Side-chain edits in a minibinder against a STAS domain-containing protein

The target was a STAS domain-containing protein from Pseudomonadota.

Target sequence: MDLISGENYHVRYDPTRSLVAISGILRLNGMSEYEPITAVLRQALAQNEILTIDLTELEFLNSSGIAMLSKFVIEARAHEGGSLTVLGSTAVAWQGKSLVNLKRLLPTLKLDFQ

Starting binder sequence: SQEERDALTILKILFVHLLDLLGIGKEVVKEPGKVTEERVKKIKKLPKSGKEAIEFVKSGKITKKDIKKIKKAIKDLEKLIN

Predicted structure:
Amino acid sequence: MDLISGENYHVRYDPTRSLVAISGILRLNGMSEYEPITAVLRQALAQNEILTIDLTELEFLNSSGIAMLSKFVIEARAHEGGSLTVLGSTAVAWQGKSLVNLKRLLPTLKLDFQ
Amino acid sequence: SQEERDALTILKILFVHLLDLLGIGKEVVKEPGKVTEERVKKIKKLPKSGKEAIEFVKSGKITKKDIKKIKKAIKDLEKLIN
């Protein structure tokens, strides 16, 4: 079920799997355009003790997008007793570098590359 | 403060992410001895602000004056991509 669907991207939230999937090409203009996506991530974090964010099909993320993820990861610090996992893909070049840097903000972040 | 440390960490993350999108990669700041000739040519084409920010990030020591320079570099690099 797509909660958000743009021209070249999709955001899906599956509460039964405690999973948010983000796919496609994200080039939104500024942090304000990312707010609906941030809202989905915040909802998922509030509703799930264990949350997985699946980025394996996110082919492109602009600078505002990585800023959005960074702020979300900071907010996840308040997710006491829970865990946050990000799934990435080794086939997507930026992910292996940029996602690892998110651990500087949340050292307990679990990263799983497929 | 933690808020200041977080803001600095986010700026570094954004800057490194932009280097990756430009095909330069974070190695230019973490492993400069392994930077290829192709990537050196890409670095030479960057705006001055971007070249200066690479040196600040490599040094690991960042002052308040450097924060403004890193923010300018981020803005200038975003114009090349976004």

Every structure and effect on binding below was a computed prediction, presumably a reasonable guess but never a measurement.

Round 1. Variant L14T/K30E gave a gain in predicted affinity over the start and became the running best. In binder helix 1, L14 had rested against target I66 and A67. The smaller threonine met S63 and I66, while binder I10 gained target A67 and K71, perhaps through a closer fit. In helix 2, E30 grazed target N101 and R104, where lysine had made no lasting contact. Neither edit could be credited alone.

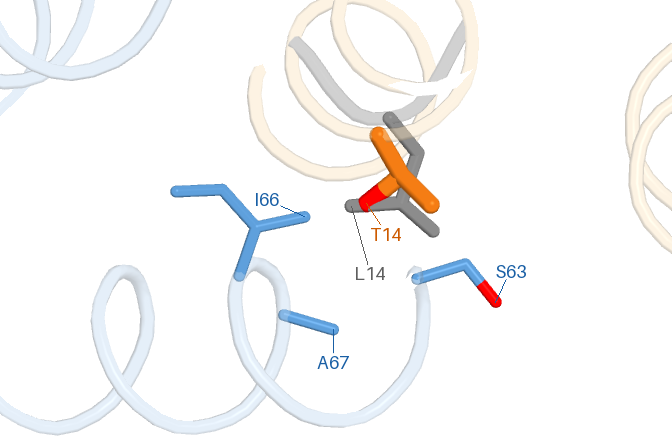
L14T with target S63, I66 and A67, showing the old side chain in gray, the new one in orange and target residues in blue. In every panel, a dashed line is a polar contact in that particular model; the text counts only contacts that most of the models share.

Round 2. Given N82D, the binder was predicted to bind about as before, and the running best stood. Both versions of this terminal residue hydrogen-bonded to target R27 through the backbone, which probably made the side chain unimportant.

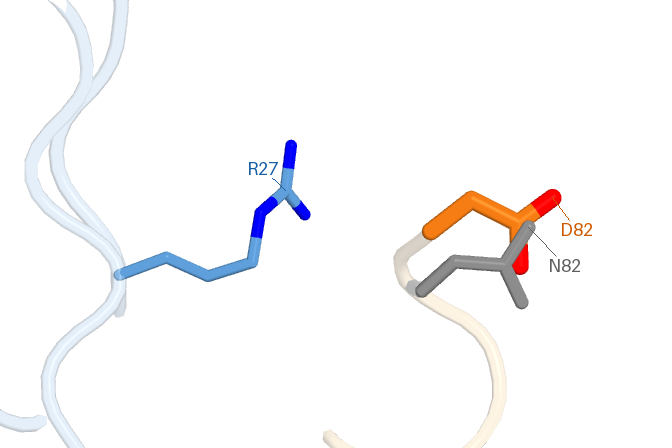
N82D beside target R27.

Round 3. With D20E adopted, the target was expected to be held more tightly, and the edit was carried forward. Aspartate had touched target K97 and hydrogen-bonded to S98. Glutamate kept only the K97 contact, and binder R39 no longer lay near that like-charged lysine. The longer acid may have suited this positive patch better, although no new salt bridge appeared.

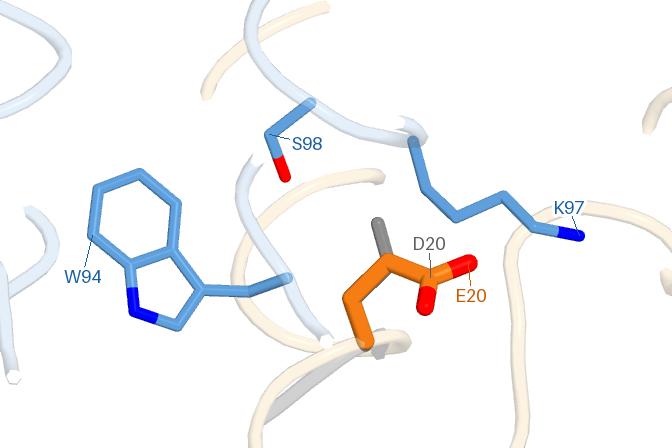
D20E with target W94, K97 and S98.

Round 4. Variant E30T left predicted affinity about level and was not kept. Glutamate had only brushed target N101, and threonine found no stable partner, suggesting that binder position 30 contributed little.

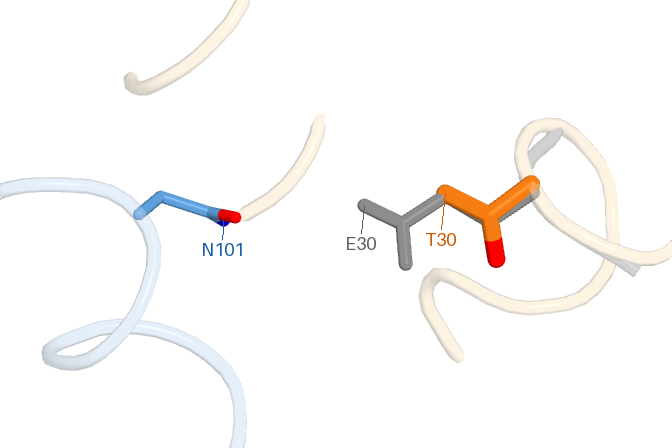
E30T beside target N101.

Round 5. A binder given L18Y was predicted to bind worse, so leucine stayed. Leucine had leaned on target S63; tyrosine also reached N62 and hydrogen-bonded to the S63 backbone. These added contacts did not explain the loss, though the large ring may have been awkward to accommodate.

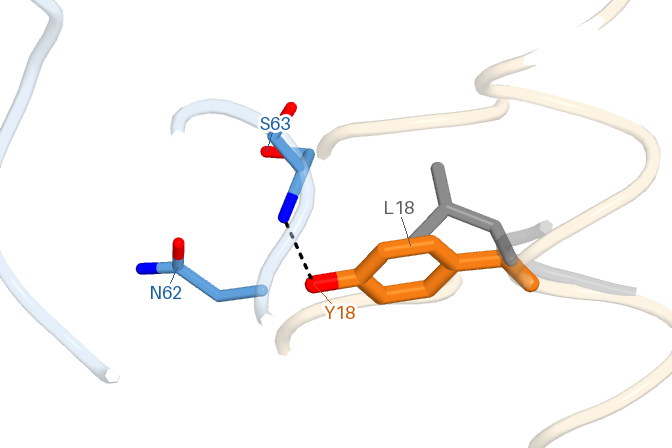
L18Y with target N62 and S63.

Round 6. With I81F in place, the modelled hold on the target was about equally tight, and the edit was set aside. Either hydrophobic side chain in the binder's terminal loop lay against target F60. New hydrogen bonds, from the F81 backbone to target R27 and from binder E78 to target N62, brought no evident benefit.

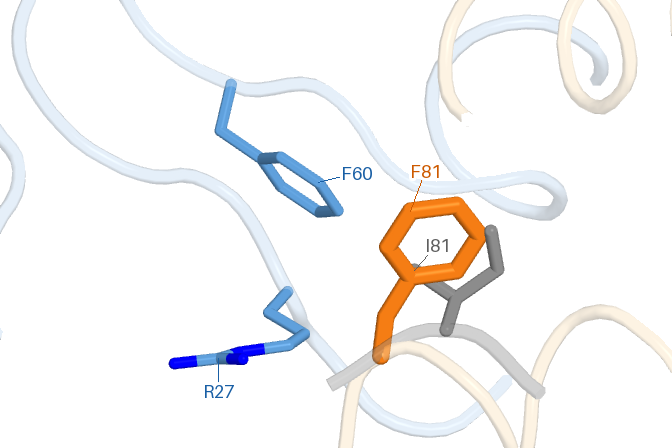
I81F with target R27 and F60.

Round 7. Variant E20R caused a large loss of predicted affinity and was dropped. Arginine kept the contact with target K97 and added W94, but binder K26 lost its hydrogen bond to the K97 backbone. Replacing an acid with a positive charge beside that lysine probably introduced repulsion.

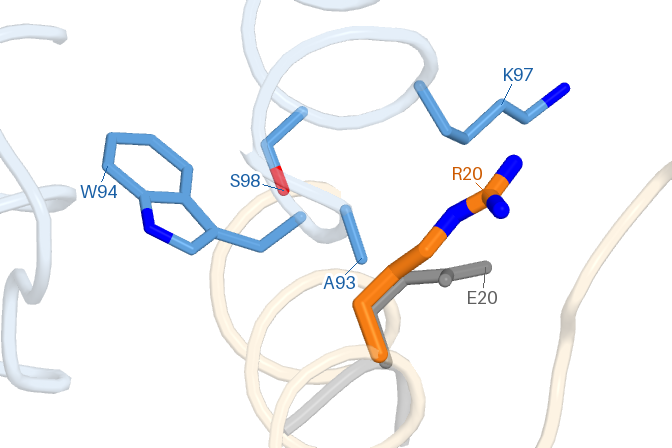
E20R among target A93, W94, K97 and S98.

Round 8. Given H17N/I81V, the binder was expected to bind far worse, and neither edit was kept. Binder H17 had nestled against target I66, W94 and S98, hydrogen-bonding to S98 and the L61 backbone. The shorter asparagine retained only the I66 contact and the S98 bond. V81 lost target F60, while binder T14 and K26 parted from target I66 and K97, respectively. Losing the histidine ring was a plausible cause, but this round could not separate the edits.

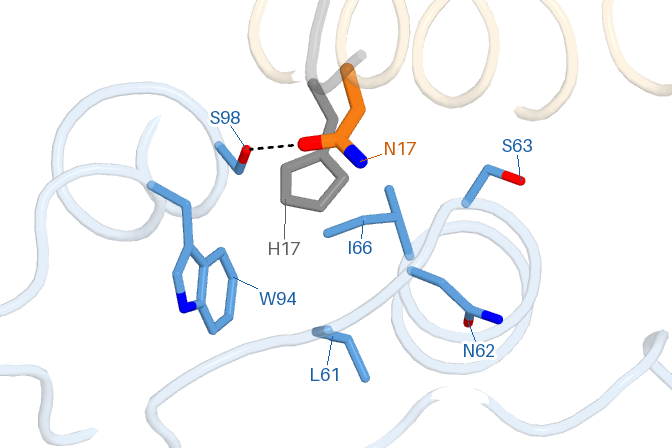
H17N with target L61, I66, W94, S98 and their neighbors.

Round 9. With Q2F/I81V, the target was predicted to be held about as tightly, leaving the running best unchanged. Binder Q2 had only skimmed target R77, and phenylalanine made no persistent contact. V81 still reached target F60 here. This tolerance of valine pointed to H17N as the likelier source of the previous loss.

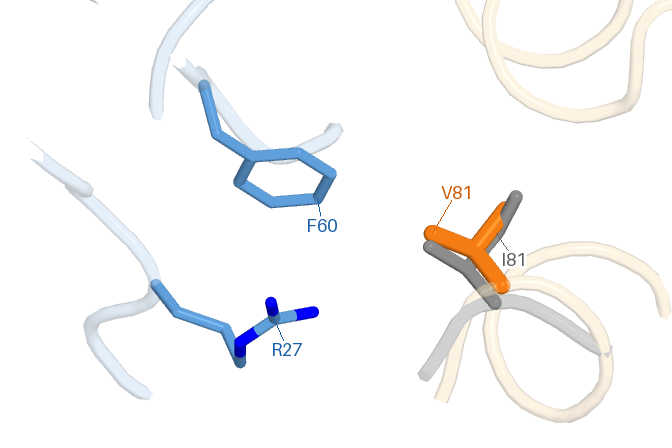
I81V with target R27 and F60.

Round 10. Variant E27D/E78D lowered predicted affinity sharply and was discarded. Binder E27 had formed a salt bridge with target K97, and E78, in helix 5, a hydrogen bond with target S63. Each aspartate, one methylene shorter, lost its partner, and binder K26 also left K97. Reach apparently mattered at one or both positions, since the charges were unchanged.

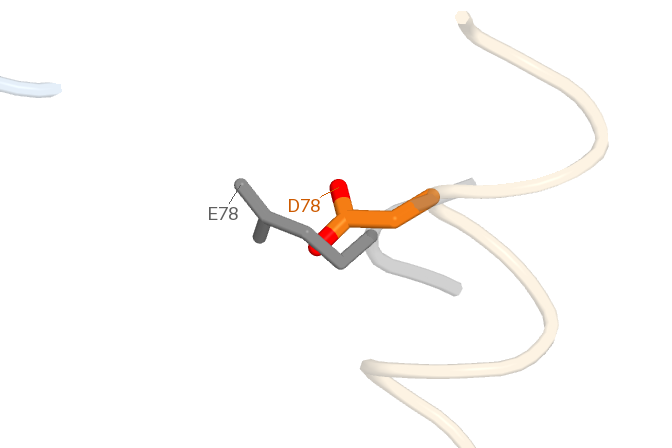
E78D, with the old binder overlaid on the new pose and no target residue near enough to draw.

Round 11. Once given L18V/F56I, the binder was predicted to bind better and became the running best. Valine only grazed target S63, where leucine had packed, and binder E78 now settled against that serine. Position 56, in helix 4, had no regular target contact with either side chain. The smaller residue at 18 may have made room for E78, but an effect of F56I on the binder's own fold was also possible.

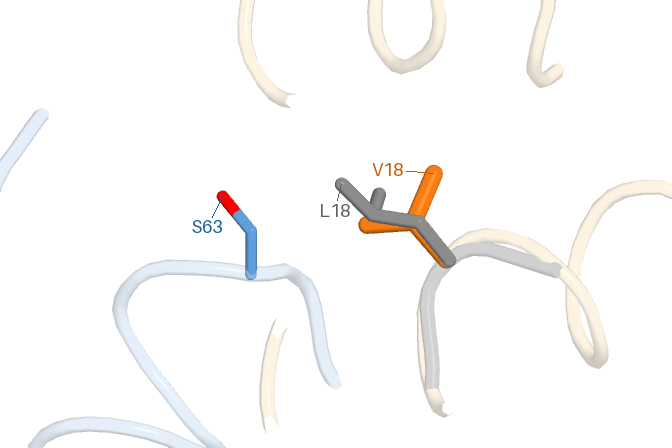
L18V beside target S63.

Round 12. With E20L/E78A, the target was expected to be held more weakly, so both glutamates stayed. L20 touched target K97 and S98 but offered no charge to complement the lysine. A78 scarcely reached target S63 and lost glutamate's hydrogen bonds to its side chain and backbone. Either change could have accounted for the decline.

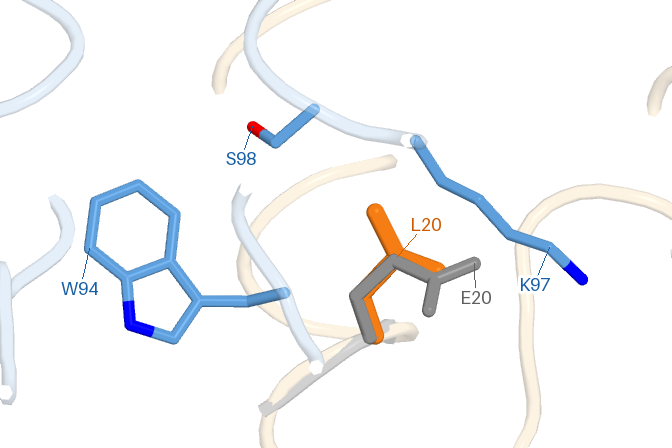
E20L with target W94, K97 and S98.

Round 13. Variant T14S gave roughly equal predicted affinity, and threonine was retained. It had sat against target S63 and I66, whereas serine made only glancing contact with these and A67. The threonine methyl group therefore seemed dispensable.

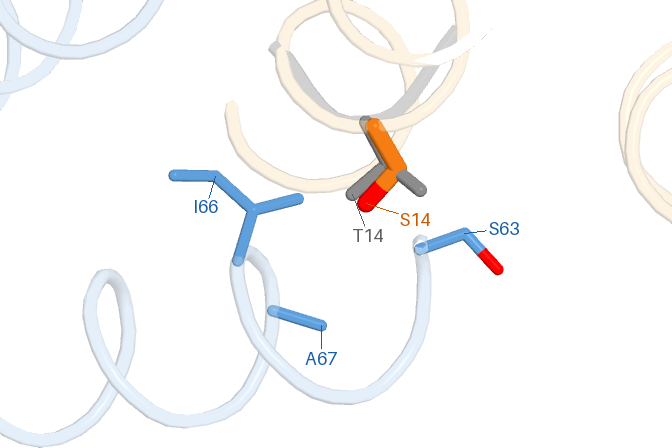
T14S with target S63, I66 and A67.

Round 14. When given I10Y/T14H, the binder was predicted to bind much worse, and the pair was rejected. Binder I10 had spanned target A67, S70, K71 and I74; tyrosine kept only A67 and S70. H14 retained target S63 but lost I66, and binder D6 came away from target I74. One or both rings probably kept helix 1 from lying snugly along the target helix.

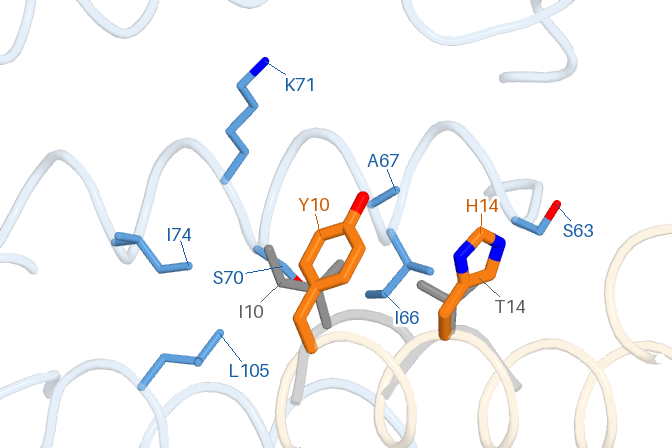
I10Y/T14H with target S63, I66, A67, S70, K71, I74 and L105.

Round 15. With A7S/D76E in place, the computed hold on the target was essentially the same, and the running best stood. Neither binder position engaged the target consistently before or after, which fitted the lack of effect.

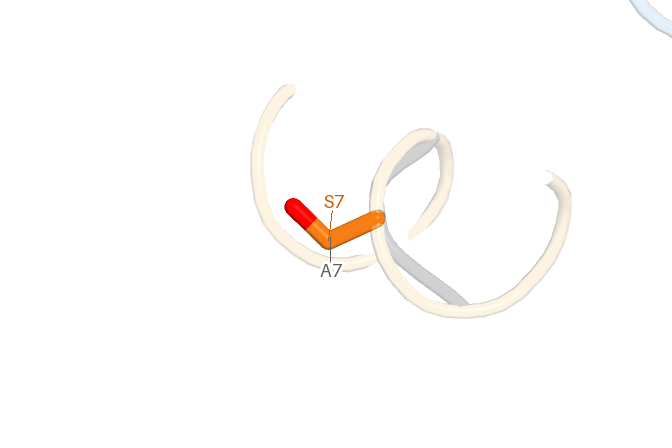
A7S, with no target residue within drawing distance.

Round 16. Variant V18Y/L21Q brought a large drop in predicted affinity and was not kept. Y18 again met target N62 and S63, bonding to the S63 backbone. Binder E78 lost its own packing and backbone-directed bond there, and binder N82 lost its bond to target R27. Q21 kept leucine's contacts with target F60 and W94 and added a hydrogen bond to the L61 backbone, but placed a polar amide against aromatic rings. Both crowding and the cost of burying that amide could have contributed.

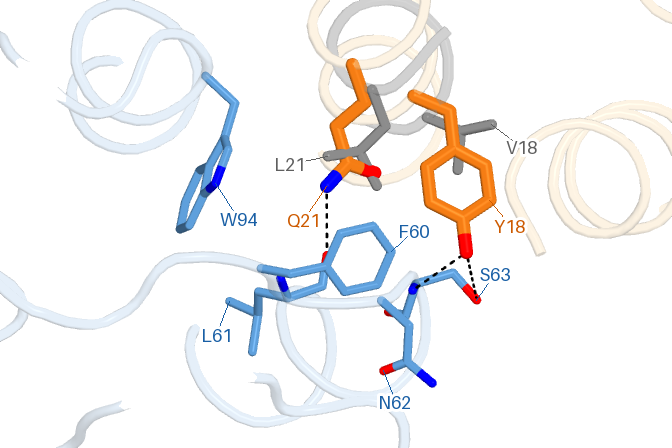
V18Y/L21Q with target F60, L61, N62, S63 and W94.

Round 17. Given K26L/N82D, the binder was expected to bind worse, and the pair was dropped. L26 still touched target K97 but lacked the amino group to hydrogen-bond with its backbone. D82 preserved the bond to target R27. Since N82D alone had been neutral in an earlier design, K26L was the likelier cause.

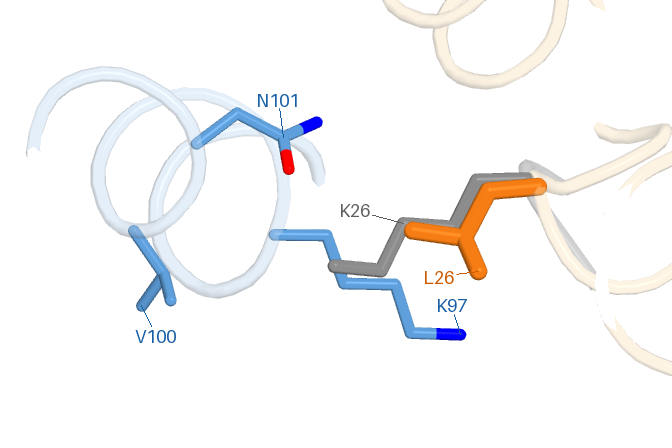
K26L with target K97, V100 and N101.

Round 18. With E27D alone, the target was predicted to be held about equally tightly, and the edit was not carried forward. The salt bridge to target K97 disappeared at no clear cost. The large loss in round 10 thus probably arose from E78D, or from shortening both acids together.

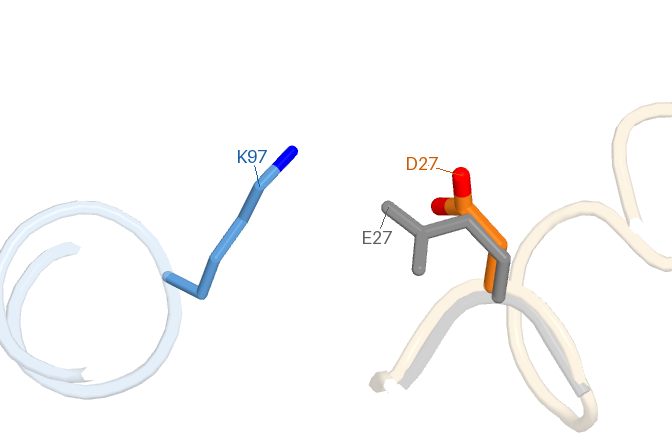
E27D beside target K97.

The best design overall came from round 11 and carried L14T/L18V/D20E/K30E/F56I. Its predicted binding ranked far above that of the start, and its interface was modelled with confidence.

Final binder sequence: SQEERDALTILKITFVHVLELLGIGKEVVEEPGKVTEERVKKIKKLPKSGKEAIEIVKSGKITKKDIKKIKKAIKDLEKLIN

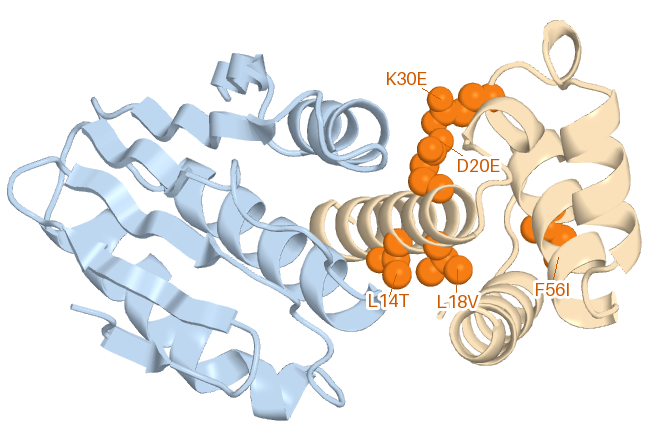
The final complex, with the target pale blue, the binder pale orange and side chains that differ from the start as orange spheres.

The predictions favored an interface carried by binder helix 1. Aliphatic I10 lay along target A67, S70, K71 and I74, hydrophobic L21 met target F60 and W94, and H17 combined ring packing with hydrogen bonds to target L61 and S98. These preferences were inferred from paired edits. Binder D6, T9 and I13 also contacted the target but were never varied.

Near target S63, the predictions favored small binder residues, threonine or serine at 14 and valine at 18, plus a glutamate at 78 long enough to hydrogen-bond. Around target K97, they favored glutamate at binder position 20 and a lysine at 26 that reached the target backbone, while the salt bridge from binder E27 appeared optional. The changes to avoid were a positive charge at binder position 20, tyrosine at 18 and, on paired evidence, rings at 10 and 14, asparagine at 17, a polar residue at 21 and a shortened side chain at 78.